Nanobody design against a Fic/DOC family protein

The target is a Fic/DOC family protein from Pseudomonadota, possibly one domain of it.

Target sequence: MASLITADRKRLLAPPKAGPISYRLFELLPMMPRFSVEHVRQRLETTFPTANAAVNLLEDLGILAELTGQKKNRVYSYQAYVELLSR

Starting nanobody, numbered sequentially along the chain: QVQLVESGGGLVRPGGSLRLSCAASGSTFRIYMMGWYRQAPGKQRELVARITSSGRTKYADSVKGRFTISRDNAKNAVYLQMNSLKPEDTAVYYCNAEVPSPYEESYWGQGTQVTVSS

In silico complex, binder last:
């Protein structure tokens, strides 16, 4: 079901408005469900601070989770989607 | 299944401190968001503080500067240090954990009473 993605999109779209890179990142997640901030920067052709802010917003909303618990080499995942696929 | 066990509540005078602890057990360590909510009599349950697996925090405005949330990923535990307690902080405090599920499952502890009174 696409109900996971629809519910998460509603949370992202709720006020206050996010920046455009956050919306673009969210729509990439089914195709790139695990990534680094540098992958986001390259893929969306933006700056590292802008990519990092988008990732942080989605983590704050509970959409993304950081998997490593480390300060370096962080990996982010749309883990609820990954779990859906593995079932 | 995740089981959450809270401890550290009690009776304390205004201006005092308490430290709440919550340990999660019975599941994998992939709890991505943990937090504390509270409910006073006649009021709705409200967020007090939450912390992501990367350590990003959010606090209710009413507790900023007085409460500090932290977590220990190795122990799968979350803590709430409560300083400068006020009578208005009196409530049942609940530990909450959100796990990666397409069904948006979350888990709650049984609650621990915090009473701030002369």
């Amino acid at each position: 079901m696409a109900s996971l993605i629809t519910a998460d999109r509603k949370r992202l779209l709720a006020p206050p408005k996010a920046g455009p890179i956050s919306y673009r990142l969210f729509e990439l997640l089914p195709m790139m469900p695990r990534f680094s901030v540098e992958h986001v920067r390259q893929r969306l052709e933006t700056t590292f601070p802008t990519a990092n802010a988008a990732v942080n917003l989605l983590e704050d909303l509970g959409i993304l989770a950081e998997l490593t618990g480390q300060k370096k080499n962080r990996v982010y995942s749309y883990q609820a989607y990954v779990e859906l696929l593995s079932r | 299944q995740v089981q959450l066990v809270e401890s550290g509540g009690g009776l304390v005078r205004p201006g005092g401190s308490l430290r709440l602890s919550c340990a999660a057990s019975g599941s994998t360590f992939r709890i991505y968001m943990m937090g504390w909510y509270r409910q006073a009599p006649g009021k709705q349950r409200e967020l007090v503080a939450r912390i992501t697996s990367s350590g990003r925090t959010k606090y209710a405005d009413s507790v900023k500067g007085r409460f500090t949330i932290s977590r220990d990923n190795a122990k799968n535990a979350v803590y709430l240090q409560m300083n400068s307690l006020k009578p208005e902080d009196t409530a049942v405090y609940y530990c909450n954990a959100e796990v990666p599920s397409p069904y948006e499952e979350s888990y709650w502890g049984q609650g621990t009473q915090v009473t701030v009174s002369s």

All structures and binding changes here are computational predictions, not experimental observations.

Round 1 swaps the binder's tyrosine 32 to phenylalanine and serine 53 to arginine, and the result is predicted to bind much more weakly. No reliable complex emerges. Tyr32 in CDR1 has no lasting target contact, while Ser53 in CDR2 hydrogen bonds to the backbone of target Glu66. A long arginine may not fit that short-range bond, though the two swaps cannot be separated. The starting design remains the parent sequence, the best so far and the base for the next round.

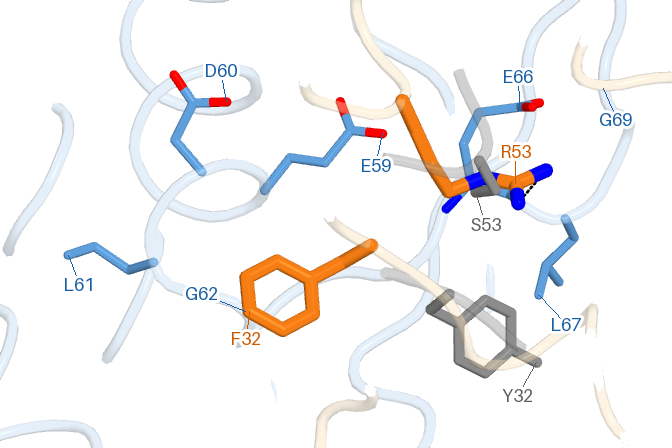
Tyrosine 32 to phenylalanine and serine 53 to arginine near target Glu59, Asp60 and Glu66, with old side chains gray, new ones orange and target residues blue. These views use one predicted model apiece and draw its polar contacts as dashes; some don't hold up in repeat predictions, and the text doesn't count them.

In round 2, proline 100 to alanine ranks about level with the parent sequence and is not kept. Pro100 in CDR3 rests against target Gln79, whereas alanine only grazes target Gly62 and Ala80. Binder Glu98 gains a salt bridge to target Arg11, which may offset the lost packing.

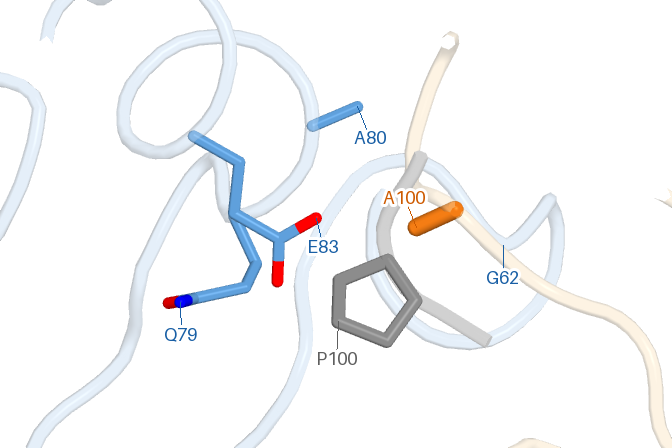
Proline 100 to alanine, with target Gly62, Gln79 and Ala80.

Round 3 pairs serine 54 to tyrosine with proline 102 to tryptophan. The calculation strongly disfavors the pair, and the model cannot place the binder with confidence. In the parent sequence, Ser54 in CDR2 hydrogen bonds through its backbone to target Glu59 and Arg74, makes another hydrogen bond to Glu59, and lies against target Glu66. Pro102 in CDR3 sits on target Leu84. Either large ring could crowd a site that holds a compact residue.

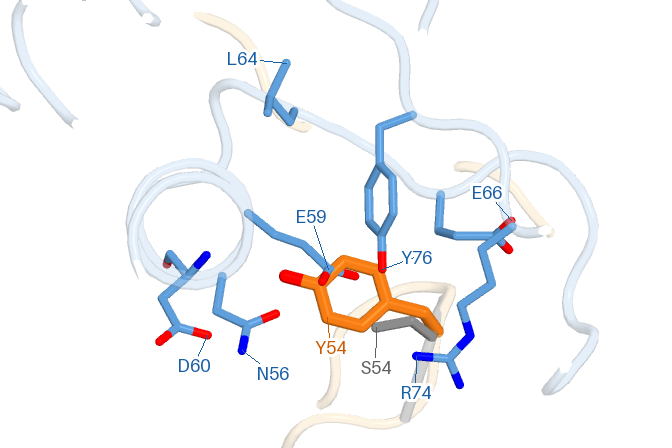
Serine 54 to tyrosine, laid onto the parent sequence's pose, with target Glu59, Glu66 and Arg74.

Round 4 tries serine 54 to glutamine and proline 102 to isoleucine, and ranks far lower. Again there is no dependable pose. Glutamine can hydrogen bond and isoleucine is hydrophobic, so keeping the general chemistry seems insufficient, and size or loop shape may matter more.

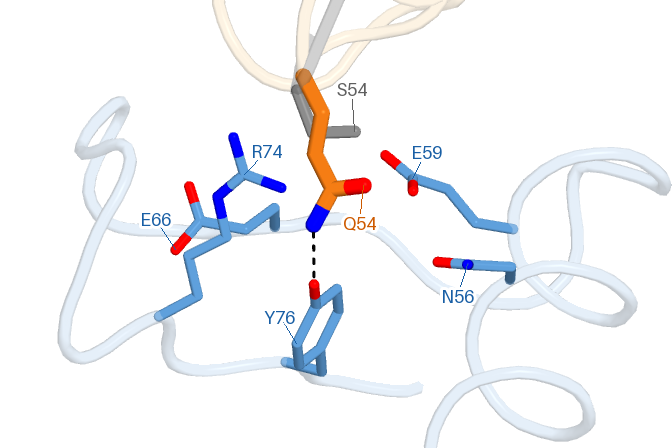
Serine 54 to glutamine, with target Glu59, Glu66 and Arg74.

With arginine 56 to tyrosine and proline 102 to tyrosine, round 5 is expected to be a weaker binder. Its placement is uncertain. Arg56 in CDR2 lies against target Asn56 and Asp60 and forms a salt bridge with the latter, which a neutral tyrosine cannot do. The loss of the rigid proline may also contribute.

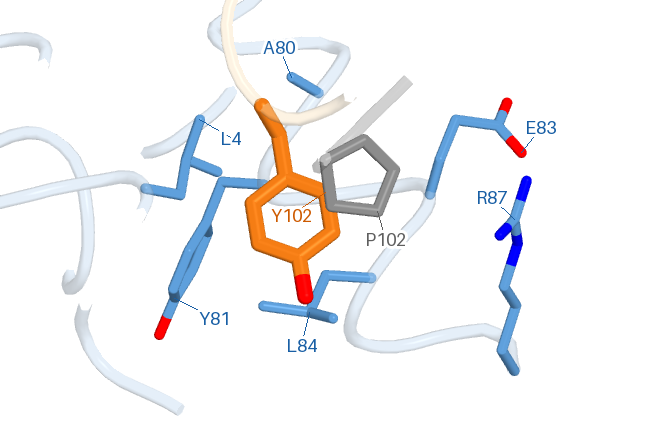
Proline 102 to tyrosine, laid onto the parent sequence's pose, with target Ala80, Leu84 and Arg87.

Round 6 swaps arginine 30 to asparagine and serine 54 to lysine, giving a design predicted to bind far more weakly. The model finds no convincing complex. Arg30 in CDR1 has no steady contact to lose at this stage, so suspicion falls on position 54, where lysine would bring length and a positive charge near target Arg74.

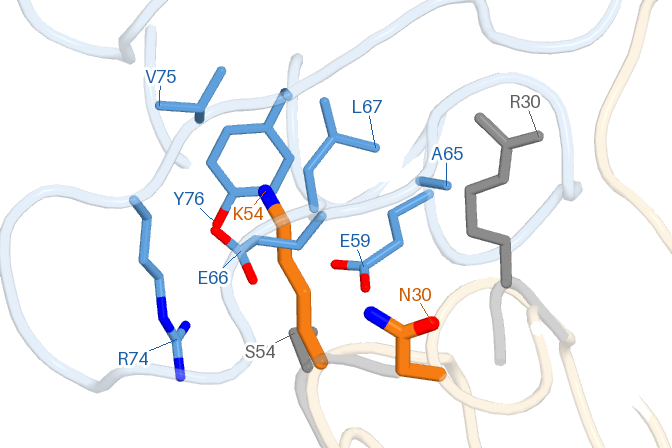
Serine 54 to lysine and arginine 30 to asparagine, laid onto the parent sequence's pose, with target Glu59, Glu66, Leu67 and Arg74.

Round 7, tyrosine 32 to tryptophan with serine 54 to valine, is heavily disfavored by the calculation. It too lacks a trustworthy pose. Aromatic, polar, charged and branched replacements for Ser54 have now all fared badly. Each came with a second swap, but all are larger than serine, which suggests there is little room where the binder's backbone meets target Glu59 and Arg74.

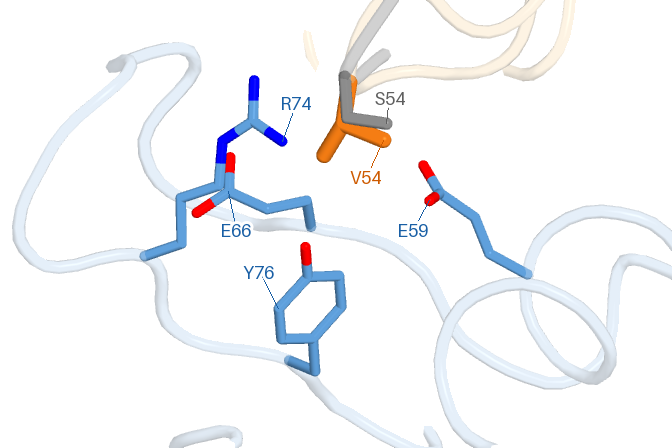
Serine 54 to valine, with target Glu59, Glu66 and Arg74.

In round 8, arginine 56 to leucine ranks far below the parent sequence. The binder no longer settles into a clear position, and this time a single swap is responsible. Leucine offers hydrophobic surface but no charge to pair with target Asp60. Together with the tyrosine in round 5, this points to a need for the salt bridge.

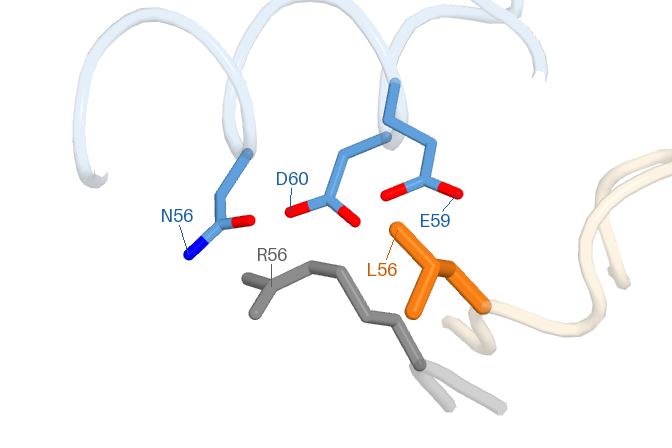
Arginine 56 to leucine, with target Asn56, Glu59 and Asp60.

Round 9 swaps tyrosine 103 to aspartate, and the design is predicted to bind much more tightly. Tyr103 in CDR3 only brushes target Arg87, whereas aspartate forms a salt bridge with it. Turning a marginal contact into a pair of opposite charges is the likely source of the gain. Asp103 enters the parent sequence.

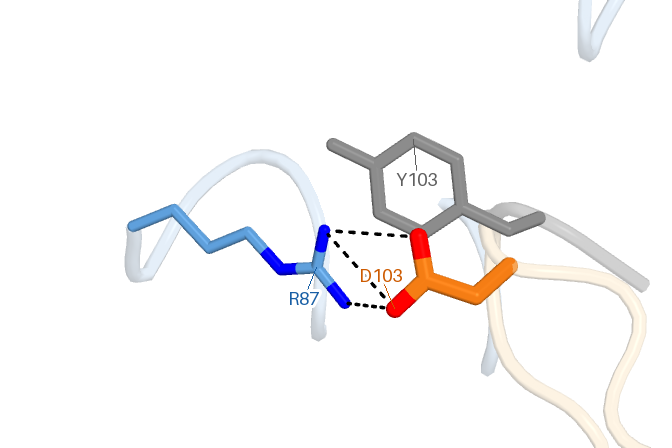
Tyrosine 103 to aspartate, with target Arg87.

Round 10 combines threonine 52 to tyrosine with proline 100 to serine, and is expected to be a much weaker binder. Thr52 in CDR2 both touches and hydrogen bonds to target Glu59. Tyrosine lies against target Glu59 and Asp60 without that bond, and Ser100 gives up the packing on target Gln79. Binder Arg50 loses its salt bridge to target Asp60, and binder Arg30 its contact with target Gly69. New salt bridges, from binder Arg56 to target Glu59 and binder Lys58 to target Asp60, evidently do not compensate. Since alanine was tolerated at 100, position 52 is the likelier cause.

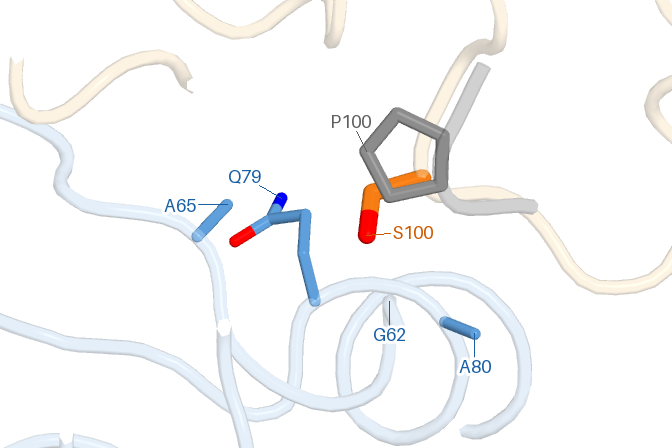
Proline 100 to serine, with target Gly62, Gln79 and Ala80.

In round 11, threonine 52 to valine and aspartate 103 to tyrosine together rank far lower. Valine still touches target Glu59 but has no hydroxyl to bond with it, and the return to tyrosine removes the salt bridge to target Arg87. Binder Arg56 picks up polar contacts with target Asn56 and Glu59, apparently too little to cover the losses.

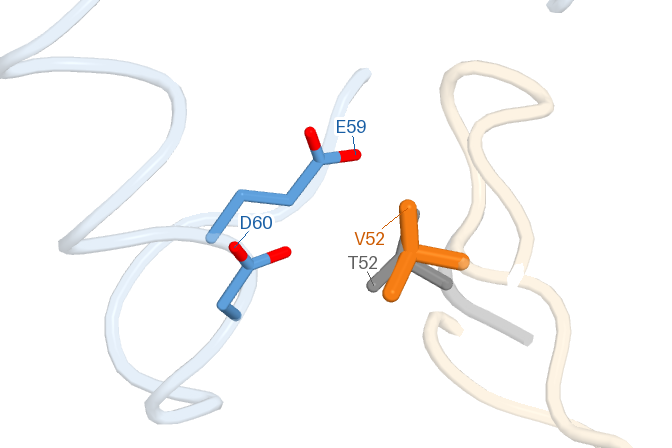
Threonine 52 to valine, with target Glu59 and Asp60.

Round 12 swaps isoleucine 31 to leucine and glutamate 105 to glutamine, a pair favored by the calculation. Ile31 in CDR1 contacts target Leu67, and leucine, which branches farther from the backbone, reaches target Ala65 as well. Glu105 in CDR3 has no regular partner, while glutamine lightly touches target Leu4, Arg11 and Ala80. Binder Arg30 loses its packing against target Thr68 and Gly69. The broader hydrophobic contact could explain the gain, but so could the removal of a charge. Both swaps are carried forward.

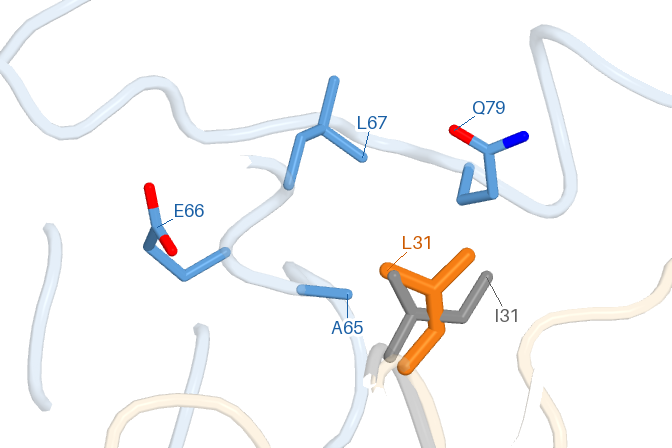
Isoleucine 31 to leucine, with target Ala65, Glu66, Leu67 and Gln79.

For round 13, methionine 33 to lysine and proline 102 to phenylalanine give much weaker predicted binding. No credible pose remains. Met33 in CDR1 skims target residues Glu59 to Gly62, and Pro102 now nestles against target Ala80, Glu83, Leu84 and Arg87. Lysine might seem suited to the nearby acids, but partly burying its charge could be costly, and phenylalanine may not fit the proline's site.

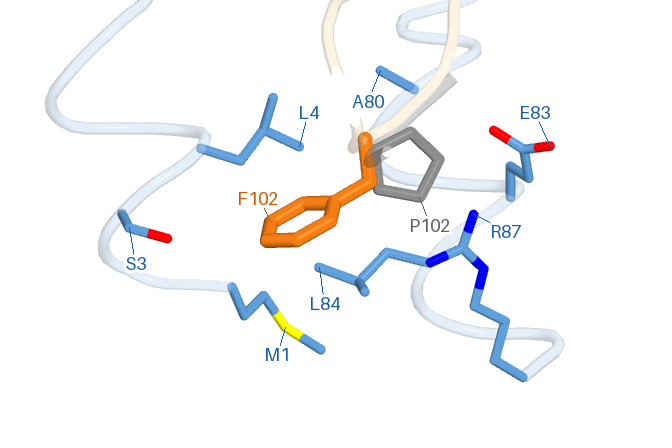
Proline 102 to phenylalanine, with target Ala80, Glu83, Leu84 and Arg87.

Round 14, serine 54 to glycine with glycine 55 to phenylalanine, is expected to be a stronger binder. Glycine keeps the backbone hydrogen bonds to target Glu59 and Arg74 while shedding serine's other contacts. Position 55, previously without a steady partner, now grazes target Glu59, Gly69 and Arg74. Binder Met33 gains packing on target Gly62, and binder Arg56 on target Glu59 and Asp60, although binder Ser53 loses a hydrogen bond to Glu59. Position 54 thus appears to work through its backbone, and glycine may let the loop sit more comfortably. Neither swap is tested alone, and both join the parent sequence.

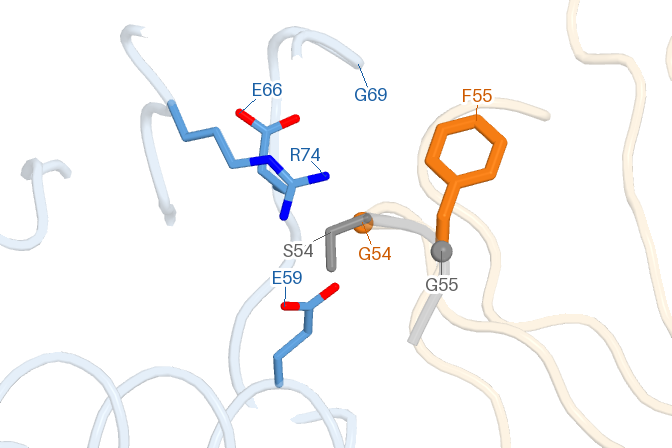
Serine 54 to glycine and glycine 55 to phenylalanine, with target Glu59, Glu66, Gly69 and Arg74.

Round 15 swaps leucine 31 to phenylalanine and arginine 50 to proline, and ranks lower. Leu31 by now touches target Leu67 and Gln79, but phenylalanine keeps only Leu67. Proline gives up the faint contact between Arg50 in CDR2 and target Asp60, and binder Met33 leaves target Gly62. Poorer packing and a backbone strained by proline are both plausible causes.

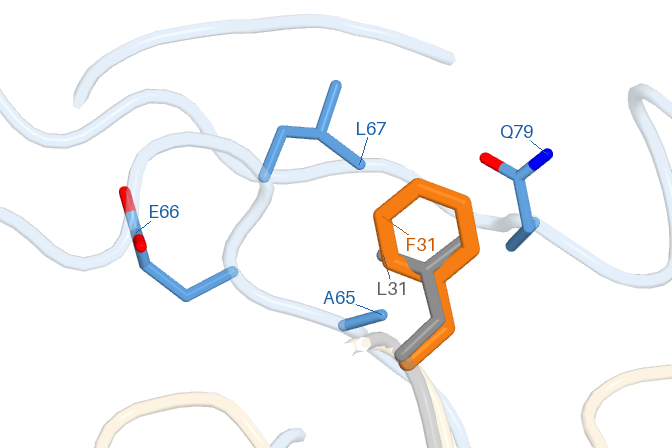
Leucine 31 to phenylalanine, with target Ala65, Leu67 and Gln79.

In round 16, threonine 52 to valine on its own is predicted to bind far more weakly. The modelled complex becomes unreliable. Valine has nearly threonine's shape, with a methyl in place of the hydroxyl, so this is good evidence that the hydrogen bond to target Glu59 matters.

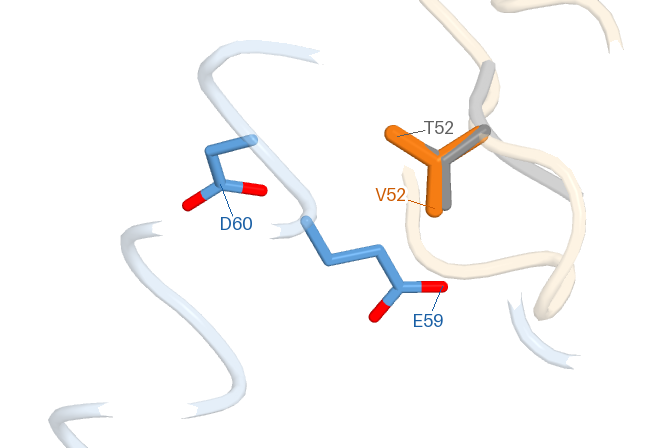
Threonine 52 to valine, with target Glu59 and Asp60.

Round 17 tries threonine 52 to serine, which the calculation disfavors, though less than valine. Serine keeps both the hydrogen bond and the packing with target Glu59, while binder Met33 shifts from target Gly62 to Asp60. The contacts do not fully explain the drop, but threonine's methyl may help hold the hydroxyl and its neighbors in place.

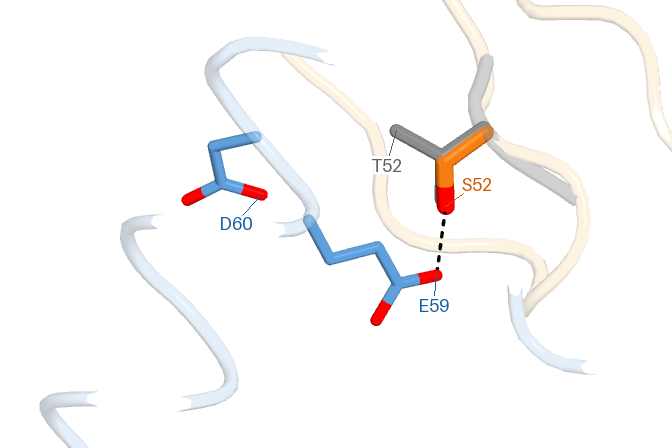
Threonine 52 to serine, with target Glu59 and Asp60.

With leucine 31 to isoleucine and serine 101 to arginine, round 18 is expected to be a weaker binder. Isoleucine trades firm contact with target Leu67 and Gln79 for glancing ones. Ser101 in CDR3 just reaches target Ala80 and Arg87, and arginine there puts a positive charge close to that of Arg87. Looser packing and repulsion may both contribute.

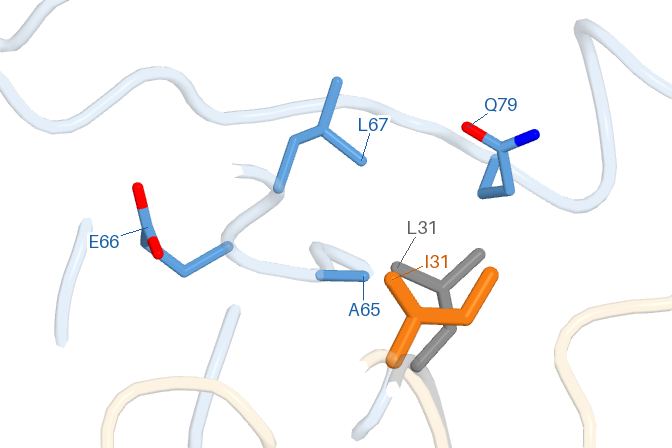
Leucine 31 to isoleucine, with target Ala65, Leu67 and Gln79.

Round 19 swaps methionine 33 to asparagine and proline 102 to isoleucine, and ranks far lower. Asparagine replaces the packing on target Gly62 with a hydrogen bond to the backbone of target Glu59. Isoleucine keeps target Ala80 and adds Glu83, but loses Leu84 and Arg87. Among other shifts, binder Leu31 moves from target Leu67 to Ala65, and binder Arg56 stops packing on target Glu59 and Asp60. The new contacts seem a poor exchange for the old fit.

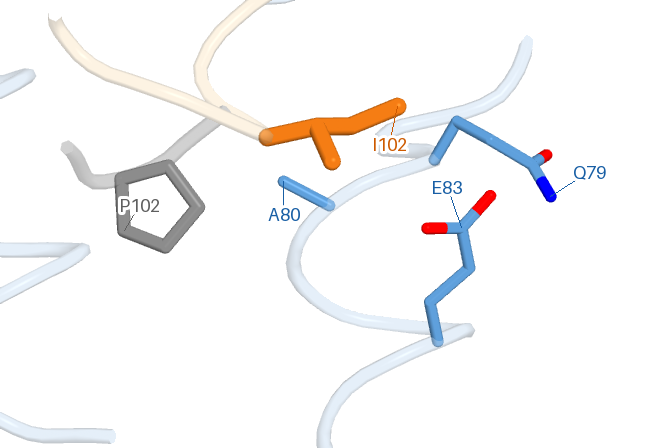
Proline 102 to isoleucine, with the old binder laid onto the new pose, and target Gln79, Ala80 and Glu83.

The best design is the one from round 14, carrying Leu31, Gly54, Phe55, Asp103 and Gln105. It has a confidently modelled interface and is predicted to bind much more tightly than the starting nanobody.

Final sequence: QVQLVESGGGLVRPGGSLRLSCAASGSTFRLYMMGWYRQAPGKQRELVARITSGFRTKYADSVKGRFTISRDNAKNAVYLQMNSLKPEDTAVYYCNAEVPSPDEQSYWGQGTQVTVSS

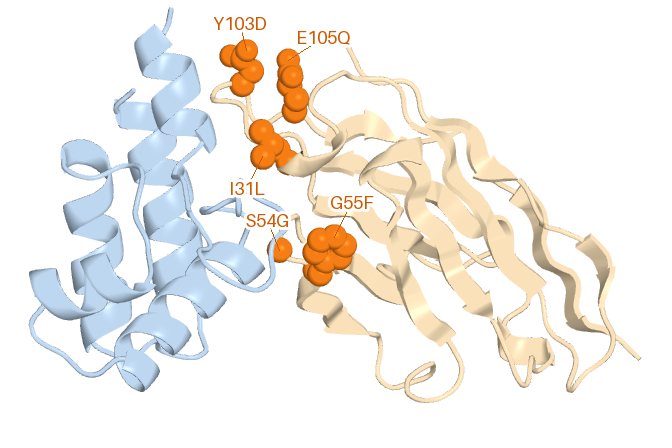
The final complex, with the target pale blue, the binder pale orange and side chains that differ from the start as orange spheres.

Against this target, the predictions favor a polar CDR2 around target Glu59 and Asp60. Binder position 52 does best with threonine and its hydroxyl, and position 56 with arginine, which pairs with target Asp60. Ser53 bonds to the backbone of target Glu66. Position 54 should stay very small, so its backbone can reach target Glu59 and Arg74, with glycine beside Phe55 the best arrangement tried.

In CDR3, the calculation favors aspartate at 103 opposite target Arg87, and proline at 102 against target Ala80, Leu84 and Arg87. Pro100 touches target Gln79 but tolerates alanine. In CDR1, the preferred design has Leu31 on target Leu67 and Gln79, Met33 on target Gly62, and Arg30 bonded to the backbone of target Leu67.

The clearest things to avoid are losing the hydroxyl at binder position 52 or the arginine at 56. Larger residues at 54, polar ones at 33, a positive charge at 101 and replacements for Pro102 are also disfavored, though that evidence comes only from paired swaps.